User: A glutamate stands out in this site, lying on a strand with two more glutamates on a nearby helix. The target is an SDR family NAD(P)-dependent oxidoreductase from Paenibacillus, possibly just one domain of it.

Target: MPPFLPAGHEDHVLALPLDVTNPEQIRNAVDHTIEKFKRIDVLVNNAGIGYFSSVEESVEEETRKMFEINFWGLMHITNAVLPYMRSQKSGHIINFSSIGGLTSFPTLGYYHATKYAVEGISESLAQELAPFNIYVTLMEPSSFVQIGVAVLLPRLRQAYLSLKNLLSAICCKVFNLVLVKKLEIL

Starting 63-residue minibinder: MIVDQKVDDSPEGIERRRRFAAQFVIRPLNTGLTDEQRRQQNQAVAAALQFLGEPLEDALRRR

Folding the sequences together gives this model.
Amino acid sequence: MPPFLPAGHEDHVLALPLDVTNPEQIRNAVDHTIEKFKRIDVLVNNAGIGYFSSVEESVEEETRKMFEINFWGLMHITNAVLPYMRSQKSGHIINFSSIGGLTSFPTLGYYHATKYAVEGISESLAQELAPFNIYVTLMEPSSFVQIGVAVLLPRLRQAYLSLKNLLSAICCKVFNLVLVKKLEIL
Amino acid sequence: MIVDQKVDDSPEGIERRRRFAAQFVIRPLNTGLTDEQRRQQNQAVAAALQFLGEPLEDALRRR
Repeated sequence: MPPFLPAGHEDHVLALPLDVTNPEQIRNAVDHTIEKFKRIDVLVNNAGIGYFSSVEESVEEETRKMFEINFWGLMHITNAVLPYMRSQKSGHIINFSSIGGLTSFPTLGYYHATKYAVEGISESLAQELAPFNIYVTLMEPSSFVQIGVAVLLPRLRQAYLSLKNLLSAICCKVFNLVLVKKLEIL
Repeated sequence: MIVDQKVDDSPEGIERRRRFAAQFVIRPLNTGLTDEQRRQQNQAVAAALQFLGEPLEDALRRR
């Protein structure tokens, strides 16, 4: 369930639909952010889904959907935000990756492929954006609990299914966080 | 969700962020930053950790 905006917080919170595969929602989210806050100081790319299957048994349509969200969606919102950060000559991009970043495990093959792509593009962007004082940080989970994967033994599965349900809701509904810290970023 | 959020630098806020951050390897990708540029980068990461590491209701209540 997506979080609701509590009463009394409307002047510093903007909750908008943002499916990172939807160009109109991206444009609307960025435009409204700039209209309300006049700048974007931090972009957090934490949107993502998991499709877990062995490589040989993976359904290509599902793996392509995962790439559309985990990689292309990340790039689309980033590219929509970058003109403002370049104009500001400041910005911070924080990209969520996966455990190990550049390693993988059984049934996580295509999932980690999307995260390898995020790692690679992030390193390139960091070098390209540095002249504009725009910096890039990767957040790599240190355990499988963060990614909500139910690949552990069956008897441990219930604890991880509860966490997975929470992470799935977060991953699918509220996925890119733009933080504006007017007083802290200059 | 888009927020305008001040970082909680009280001892409690710092510890909450530290505990949440322990779930990640945090890799700043830029090298050669001045101390001020590094401080600004650290502040951006702190803001992200604060928001993501708190129940949403608690984070919104603080402002």

How do they meet?

Expert: All the structures and outcomes here come from a structural model, so they are plausible but unmeasured. That glutamate is the target's Glu140. Binder residues 24 to 27 form a strand beside it, another binder strand pairs with target His12 and Leu14, and a binder helix lies over target His92. Each mutant is compared with the parent sequence, meaning the best design so far.

User: Do Val3Phe, Val7Asp and Arg63Ser leave the target bound more firmly than the starting design does?

Expert: No, less firmly, by prediction. Binder Val3 shares a backbone hydrogen bond with target Val180, whereas Phe3 leans on target Val13 instead. Ser63 gives up arginine's hydrogen bond to target His12, and position 7 makes no lasting contact either way. The binder shifts, and its Ile2 unpairs from target Leu14.

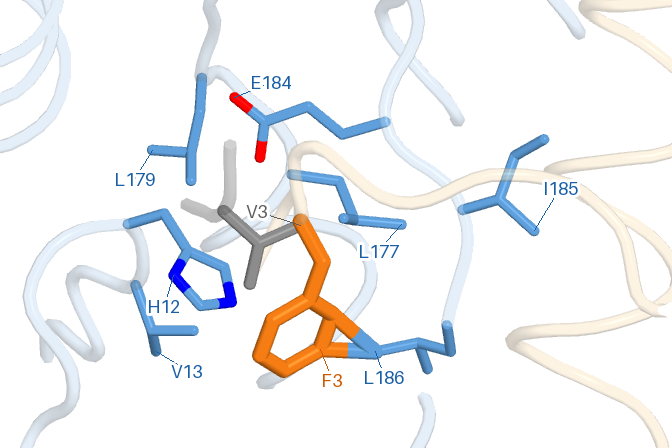
Val3Phe near target Val13, Leu177 and Leu179, with the old side chain gray, the new one orange and target residues blue. Here and below, any dashes link polar atoms that lie close in one sampled model; the text follows the consensus of the predictions, so the two can differ.

User: Is the Gln5Phe, Ala48Thr mutant expected to keep, gain or lose binding?

Expert: It is likely to gain binding, and becomes the parent sequence. Binder Gln5 only grazes the target, but Phe5 rests against target Leu179, Val180 and Lys181 and adds a backbone hydrogen bond to Val180. Thr48 reaches target Val44 and Phe96, where alanine makes little contact. Both edits plausibly bury more nonpolar surface, so they share the credit.

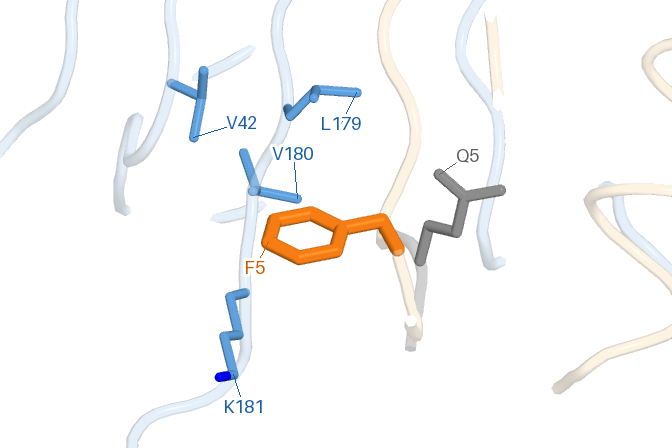
Gln5Phe beside target Leu179, Val180 and Lys181.

User: Is the Phe5Tyr, Leu52Glu mutant a stronger or weaker binder than the parent sequence?

Expert: Much weaker, in the model. The pose shifts, and binder Tyr5 loses phenylalanine's hold on target residues 179 to 181. Binder Leu52 sits among target Phe96, Phe175 and Leu177; of these, Glu52 keeps only Phe96. Its new hydrogen bond to target Asn46 probably cannot repay placing a charge in such oily surroundings.

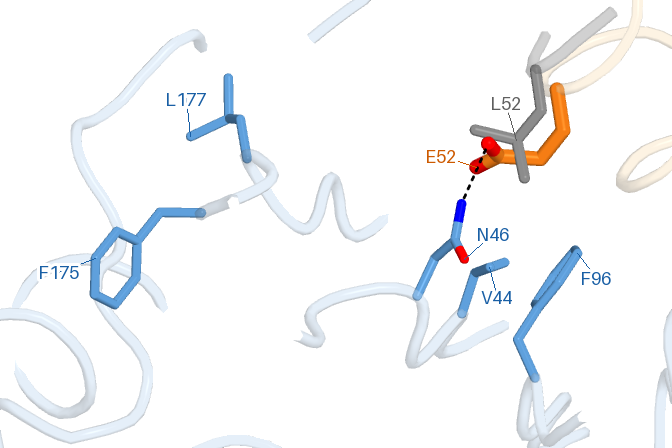
Leu52Glu among target Asn46, Phe96, Phe175 and Leu177.

User: Do Ile2Ala, Phe5Arg and Phe24Leu make a tighter or a looser binder?

Expert: Looser, the prediction says. Binder Ile2 nestles against target Leu14, Thr33, Phe37 and Val178, while in the shifted pose neither Ala2 nor Arg5 holds a contact. Binder Phe24 covers target Phe96 and residues 139 to 141, but leucine reaches only Pro141. Any of these losses could matter.

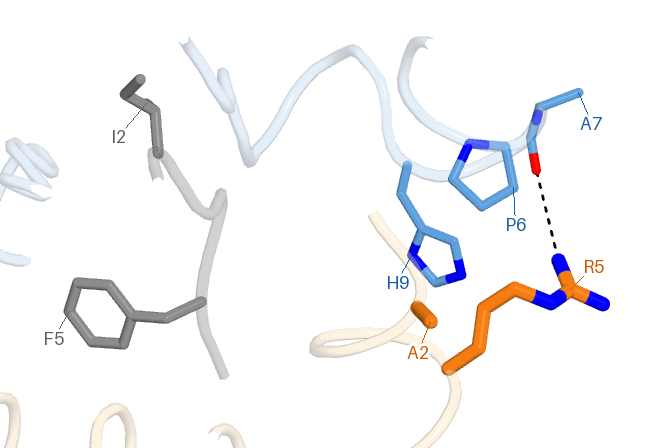
Ile2Ala and Phe5Arg, with the old binder laid onto the new pose, near target Pro6, Ala7 and His9.

User: Can Ile2Tyr, Leu29Asp and Leu60Lys be regarded as beneficial for engaging the target?

Expert: No, they are predicted to be highly detrimental. The model cannot place this mutant reliably, so only the old contacts offer clues. Binder Leu29 fits between target Ser122, Glu123, Ala126, Val136 and Leu138, where aspartate would put like charges together. Binder Leu60 covers target Pro6, His9 and Val13, a largely nonpolar patch, and tyrosine may crowd the place of Ile2.

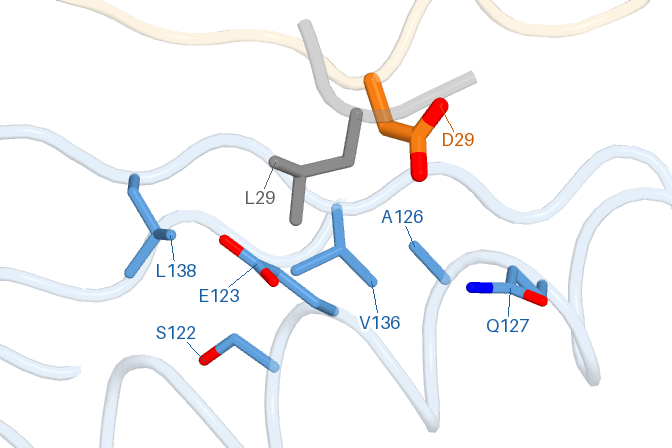
Leu29Asp by target Glu123, Ala126, Val136 and Leu138.

User: With Phe5Leu, Phe24Tyr and Ala44Ile, is the target held more firmly?

Expert: No, far less firmly, as modelled. Binder Tyr24 keeps phenylalanine's neighbours, and Ile44 adds target Leu183 to alanine's contacts with target Val42 and His92. However, the pose moves and Leu5 merely brushes target Lys182. Being hydrophobic may not suffice at position 5, though either larger side chain could also displace the binder.

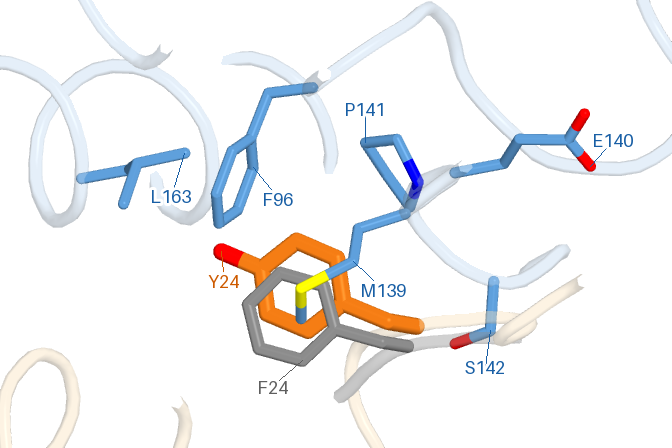
Phe24Tyr by target Phe96, Met139, Glu140 and Pro141.

User: Should Phe5Trp, Phe24Lys and Leu29Phe keep, gain or lose binding?

Expert: They are expected to lose a great deal, and no dependable pose emerges. Larger rings may not fit where binder Phe5 and Leu29 sit, and lysine brings a charge to the mostly nonpolar surface under Phe24, but these are inferences from the parent sequence.

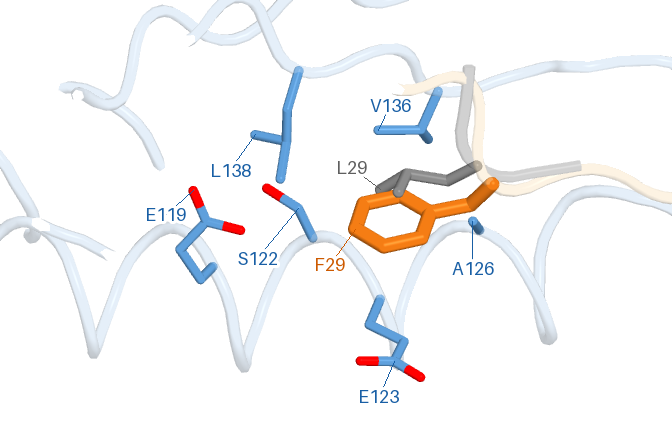
Leu29Phe by target Ser122, Glu123, Ala126 and Leu138.

User: Is the Asp4Glu, Val25Arg, Gln43Glu mutant stronger or weaker?

Expert: Stronger, by prediction, so it becomes the parent sequence, retaining Phe5 and Thr48. Binder Glu4 keeps aspartate's contacts with target His12 and Phe37 and also reaches target Lys182. Arg25 preserves valine's backbone bond to target Glu140 and adds a salt bridge to it. Glu43 pairs with target Lys181, where glutamine has no stable partner. Complementary charge probably helps, although Thr48 slips off target Phe96 and no edit is tested alone.

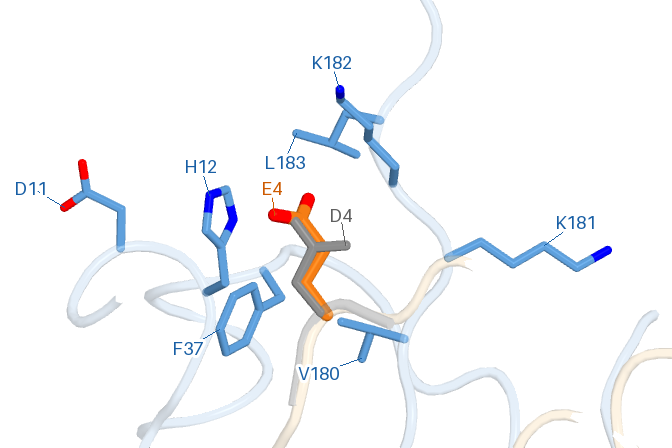
Asp4Glu beside target His12, Phe37 and Lys182.

User: Relative to this parent sequence, is the Phe24Ala, Leu29Val mutant tighter or looser?

Expert: It is computed to be much looser. Binder Ala24 still touches target Met139 and Pro141 but loses Phe96, Glu140 and Gln146. Val29 keeps its backbone bond to target Val136 but falls short of target Ser122. Both smaller side chains probably leave gaps.

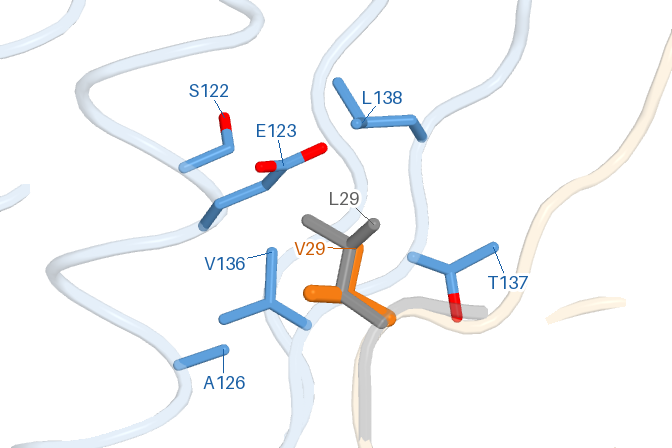
Leu29Val by target Ser122, Ala126, Val136 and Leu138.

User: Are Val3Leu, Leu29Asn and Glu57Gln beneficial?

Expert: No, the model finds them very detrimental. Binder Leu3 gains contact with target Val13, Leu177 and Leu179, while Gln57 lets go of target Pro6. Asn29 keeps the backbone bond but none of leucine's packing, and neighbouring binder Asn30 loses its hydrogen bonds to the target backbone. A polar residue at 29 may unsettle this loop.

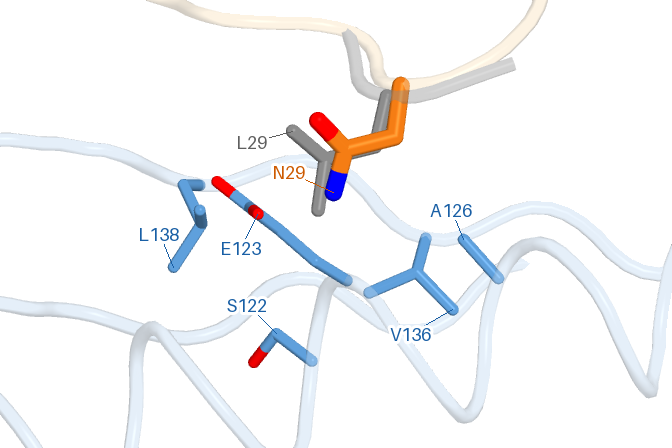
Leu29Asn by target Glu123, Ala126, Val136 and Leu138.

User: Do Asn30His and Leu60Glu give a firmer hold?

Expert: No, the predicted hold is less firm. Binder Asn30 hydrogen-bonds to the backbone of target Ala126 and Val136; histidine keeps only the Val136 bond, though it lies against target Ala126, Ala130 and Tyr135. Glu60 abandons leucine's patch, and binder residues 56 and 57 leave target Pro6, suggesting that this helix loosens.

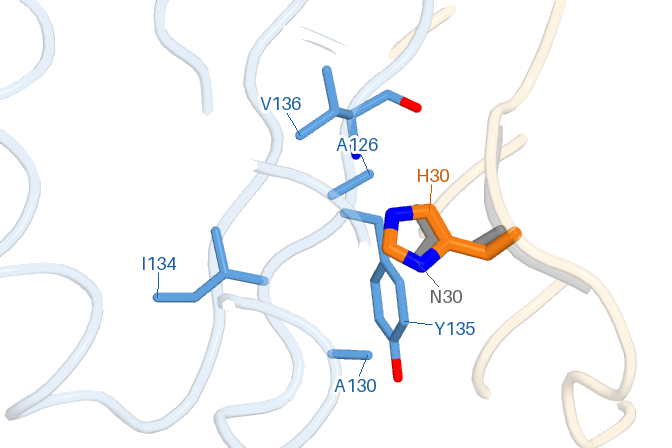
Asn30His among target Ala126, Ala130, Tyr135 and Val136.

User: Would Glu43Asp with Ala47Glu keep, gain or lose binding?

Expert: A large loss is likely. Binder Asp43 has the same charge as glutamate but is shorter, and the salt bridge to target Lys181 disappears. Position 47 hardly meets the target before or after, yet binder Phe5 loses its backbone bond to target Val180. The new glutamate may disturb that hydrophobic corner.

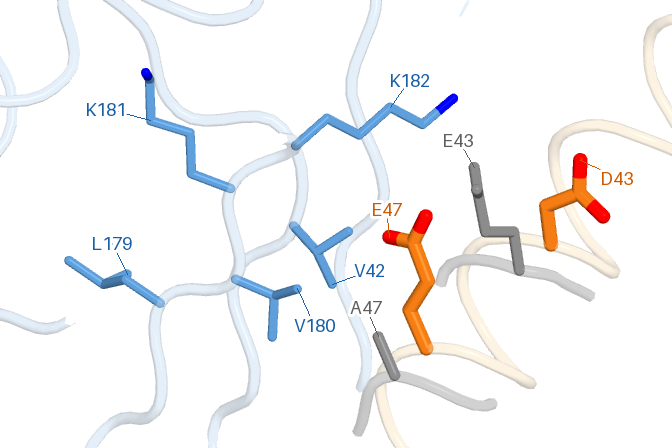
Ala47Glu and Glu43Asp near target Val42, Leu179 and Lys181.

User: Do Glu4Asp, Phe5Arg and Gln40Ala make a stronger or weaker binder?

Expert: Weaker, according to the model. Binder Asp4 stays with target His12 and Phe37 but loses Lys182, and position 40 only skims target His92 either way. As the pose shifts, Arg5 loses phenylalanine's packing and backbone bond, arguably the greater cost.

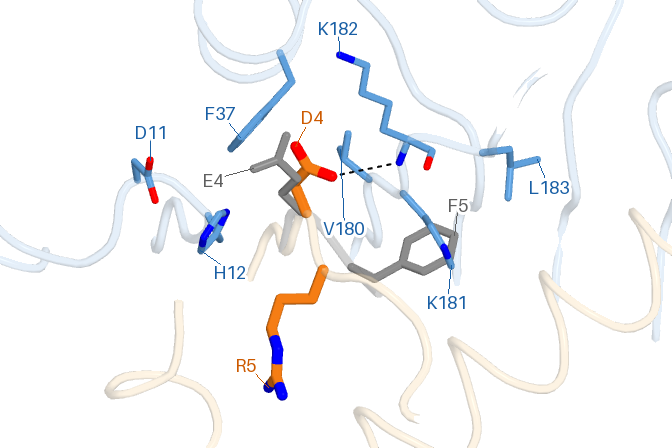
Glu4Asp and Phe5Arg near target His12, Phe37, Val180 and Lys181.

User: Is the Glu4Phe, Leu33Trp, Arg63Glu mutant tighter or looser?

Expert: Far looser, by prediction. Binder Phe4 spreads over target residues 180 to 183 but loses glutamate's side-chain hydrogen bond to target His12. Binder Phe5 comes away from target Val180 and Lys181, so the two rings may compete. Trp33 scarcely reaches target Tyr135, which leucine rests against. Glu63 removes a like charge near target Lys182 but also leaves His12.

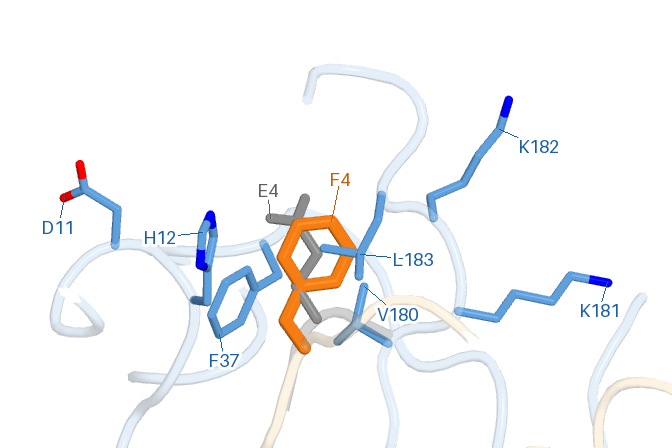
Glu4Phe by target His12, Val180, Lys181 and Lys182.

User: Do Met1Trp, Glu4Met and Arg27Tyr benefit engagement?

Expert: No, they are expected to harm it greatly. Binder Arg27 forms salt bridges with target Glu119, Glu123 and Glu140, which neutral tyrosine cannot replace. Trp1 turns toward target Pro2, Pro3 and Ala15, losing methionine's backbone bonds to target Asn176 and Val178, and binder Val3 unpairs too. Met4 lacks the side-chain hydrogen bond to target His12.

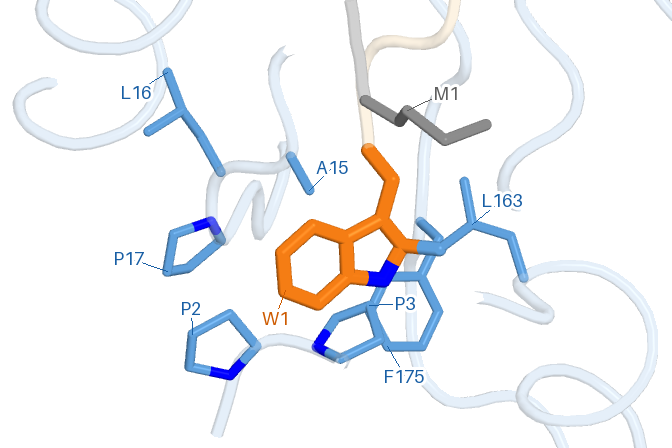
Met1Trp near target Pro2, Pro3 and Ala15.

User: Do Arg27Tyr and Leu29Trp leave the target more firmly bound?

Expert: No, much less firmly in the prediction, which yields no trustworthy arrangement. Presumably the target's glutamates miss their positive partner, while tryptophan may be too bulky for the space that binder Leu29 fills.

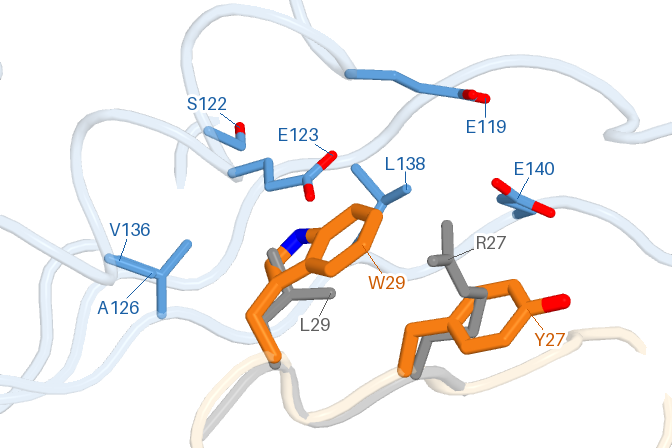
Leu29Trp and Arg27Tyr by target Glu119, Glu123, Leu138 and Glu140.

User: Are Leu29Ile and Gln40Tyr expected to keep, gain or lose binding?

Expert: They are likely to lose much of it. Binder Ile29 keeps all of leucine's partners, and Tyr40 adds packing and a backbone hydrogen bond at target His92. Only binder Gln23's contact with target Gln146 goes, so the contacts do not explain so large a drop.

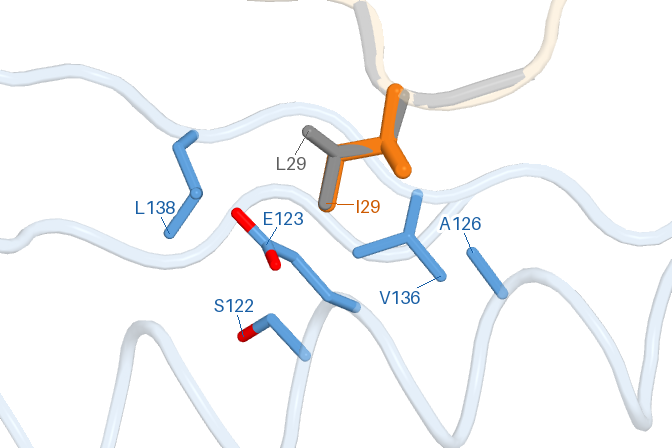
Leu29Ile by target Ser122, Glu123, Ala126, Val136 and Leu138.

User: Is the Phe5Ala, Arg25Val, Arg63Leu mutant stronger or weaker?

Expert: Weaker, as computed. Binder Ala5 loses the hold on target residues 179 to 181, Val25 keeps the backbone bond to target Glu140 without the salt bridge, and Leu63 leaves target His12. The first two edits undo contacts gained earlier, which probably contributes.

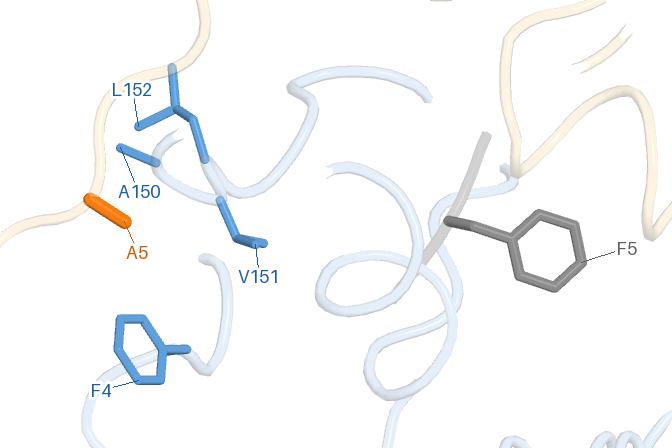
Phe5Ala, with the old binder laid onto the new pose, near target Phe4, Ala150, Val151 and Leu152.

User: Which design is best overall, and what does this target want?

Expert: The best predicted binder carries Asp4Glu, Gln5Phe, Val25Arg, Gln43Glu and Ala48Thr, and its interface is modelled with confidence.

Final sequence: MIVEFKVDDSPEGIERRRRFAAQFRIRPLNTGLTDEQRRQQNEAVAATLQFLGEPLEDALRRR

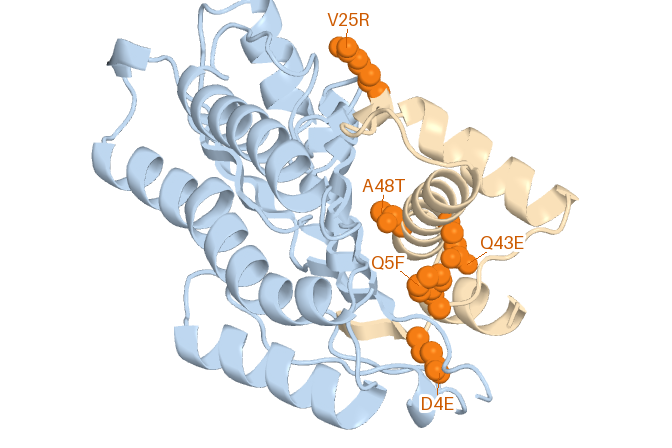
The final complex, with the target pale blue, the binder pale orange and side chains that differ from the start as orange spheres.

The predictions favor a binder that pairs its backbone with the target in two stretches: binder residues 1 to 5 along target His12, Leu14 and residues 176 to 180, and binder residues 23 to 29 along target residues 136 to 142.

Around these, they favor well-fitted hydrophobic side chains: Ile2 against target Phe37, Phe5 on Leu179 to Lys181, Phe24 over Phe96 and Met139, Leu29 between Ala126 and Leu138, Leu52 by Phe175, and Leu60 on Pro6. Long charged side chains complete the fit, with binder Arg25 and Arg27 facing the target's glutamates, Glu43 reaching target Lys181, and Glu4 hydrogen-bonding to target His12.

The predictions argue against putting charges on the nonpolar patches, shortening or neutralizing salt-bridge partners, and adding bulk that disrupts strand pairing. Every mutant that replaces binder Phe5 or Leu29 fares worse, even with a similar residue. Since edits always come in groups, these patterns are better supported than a verdict on any single edit.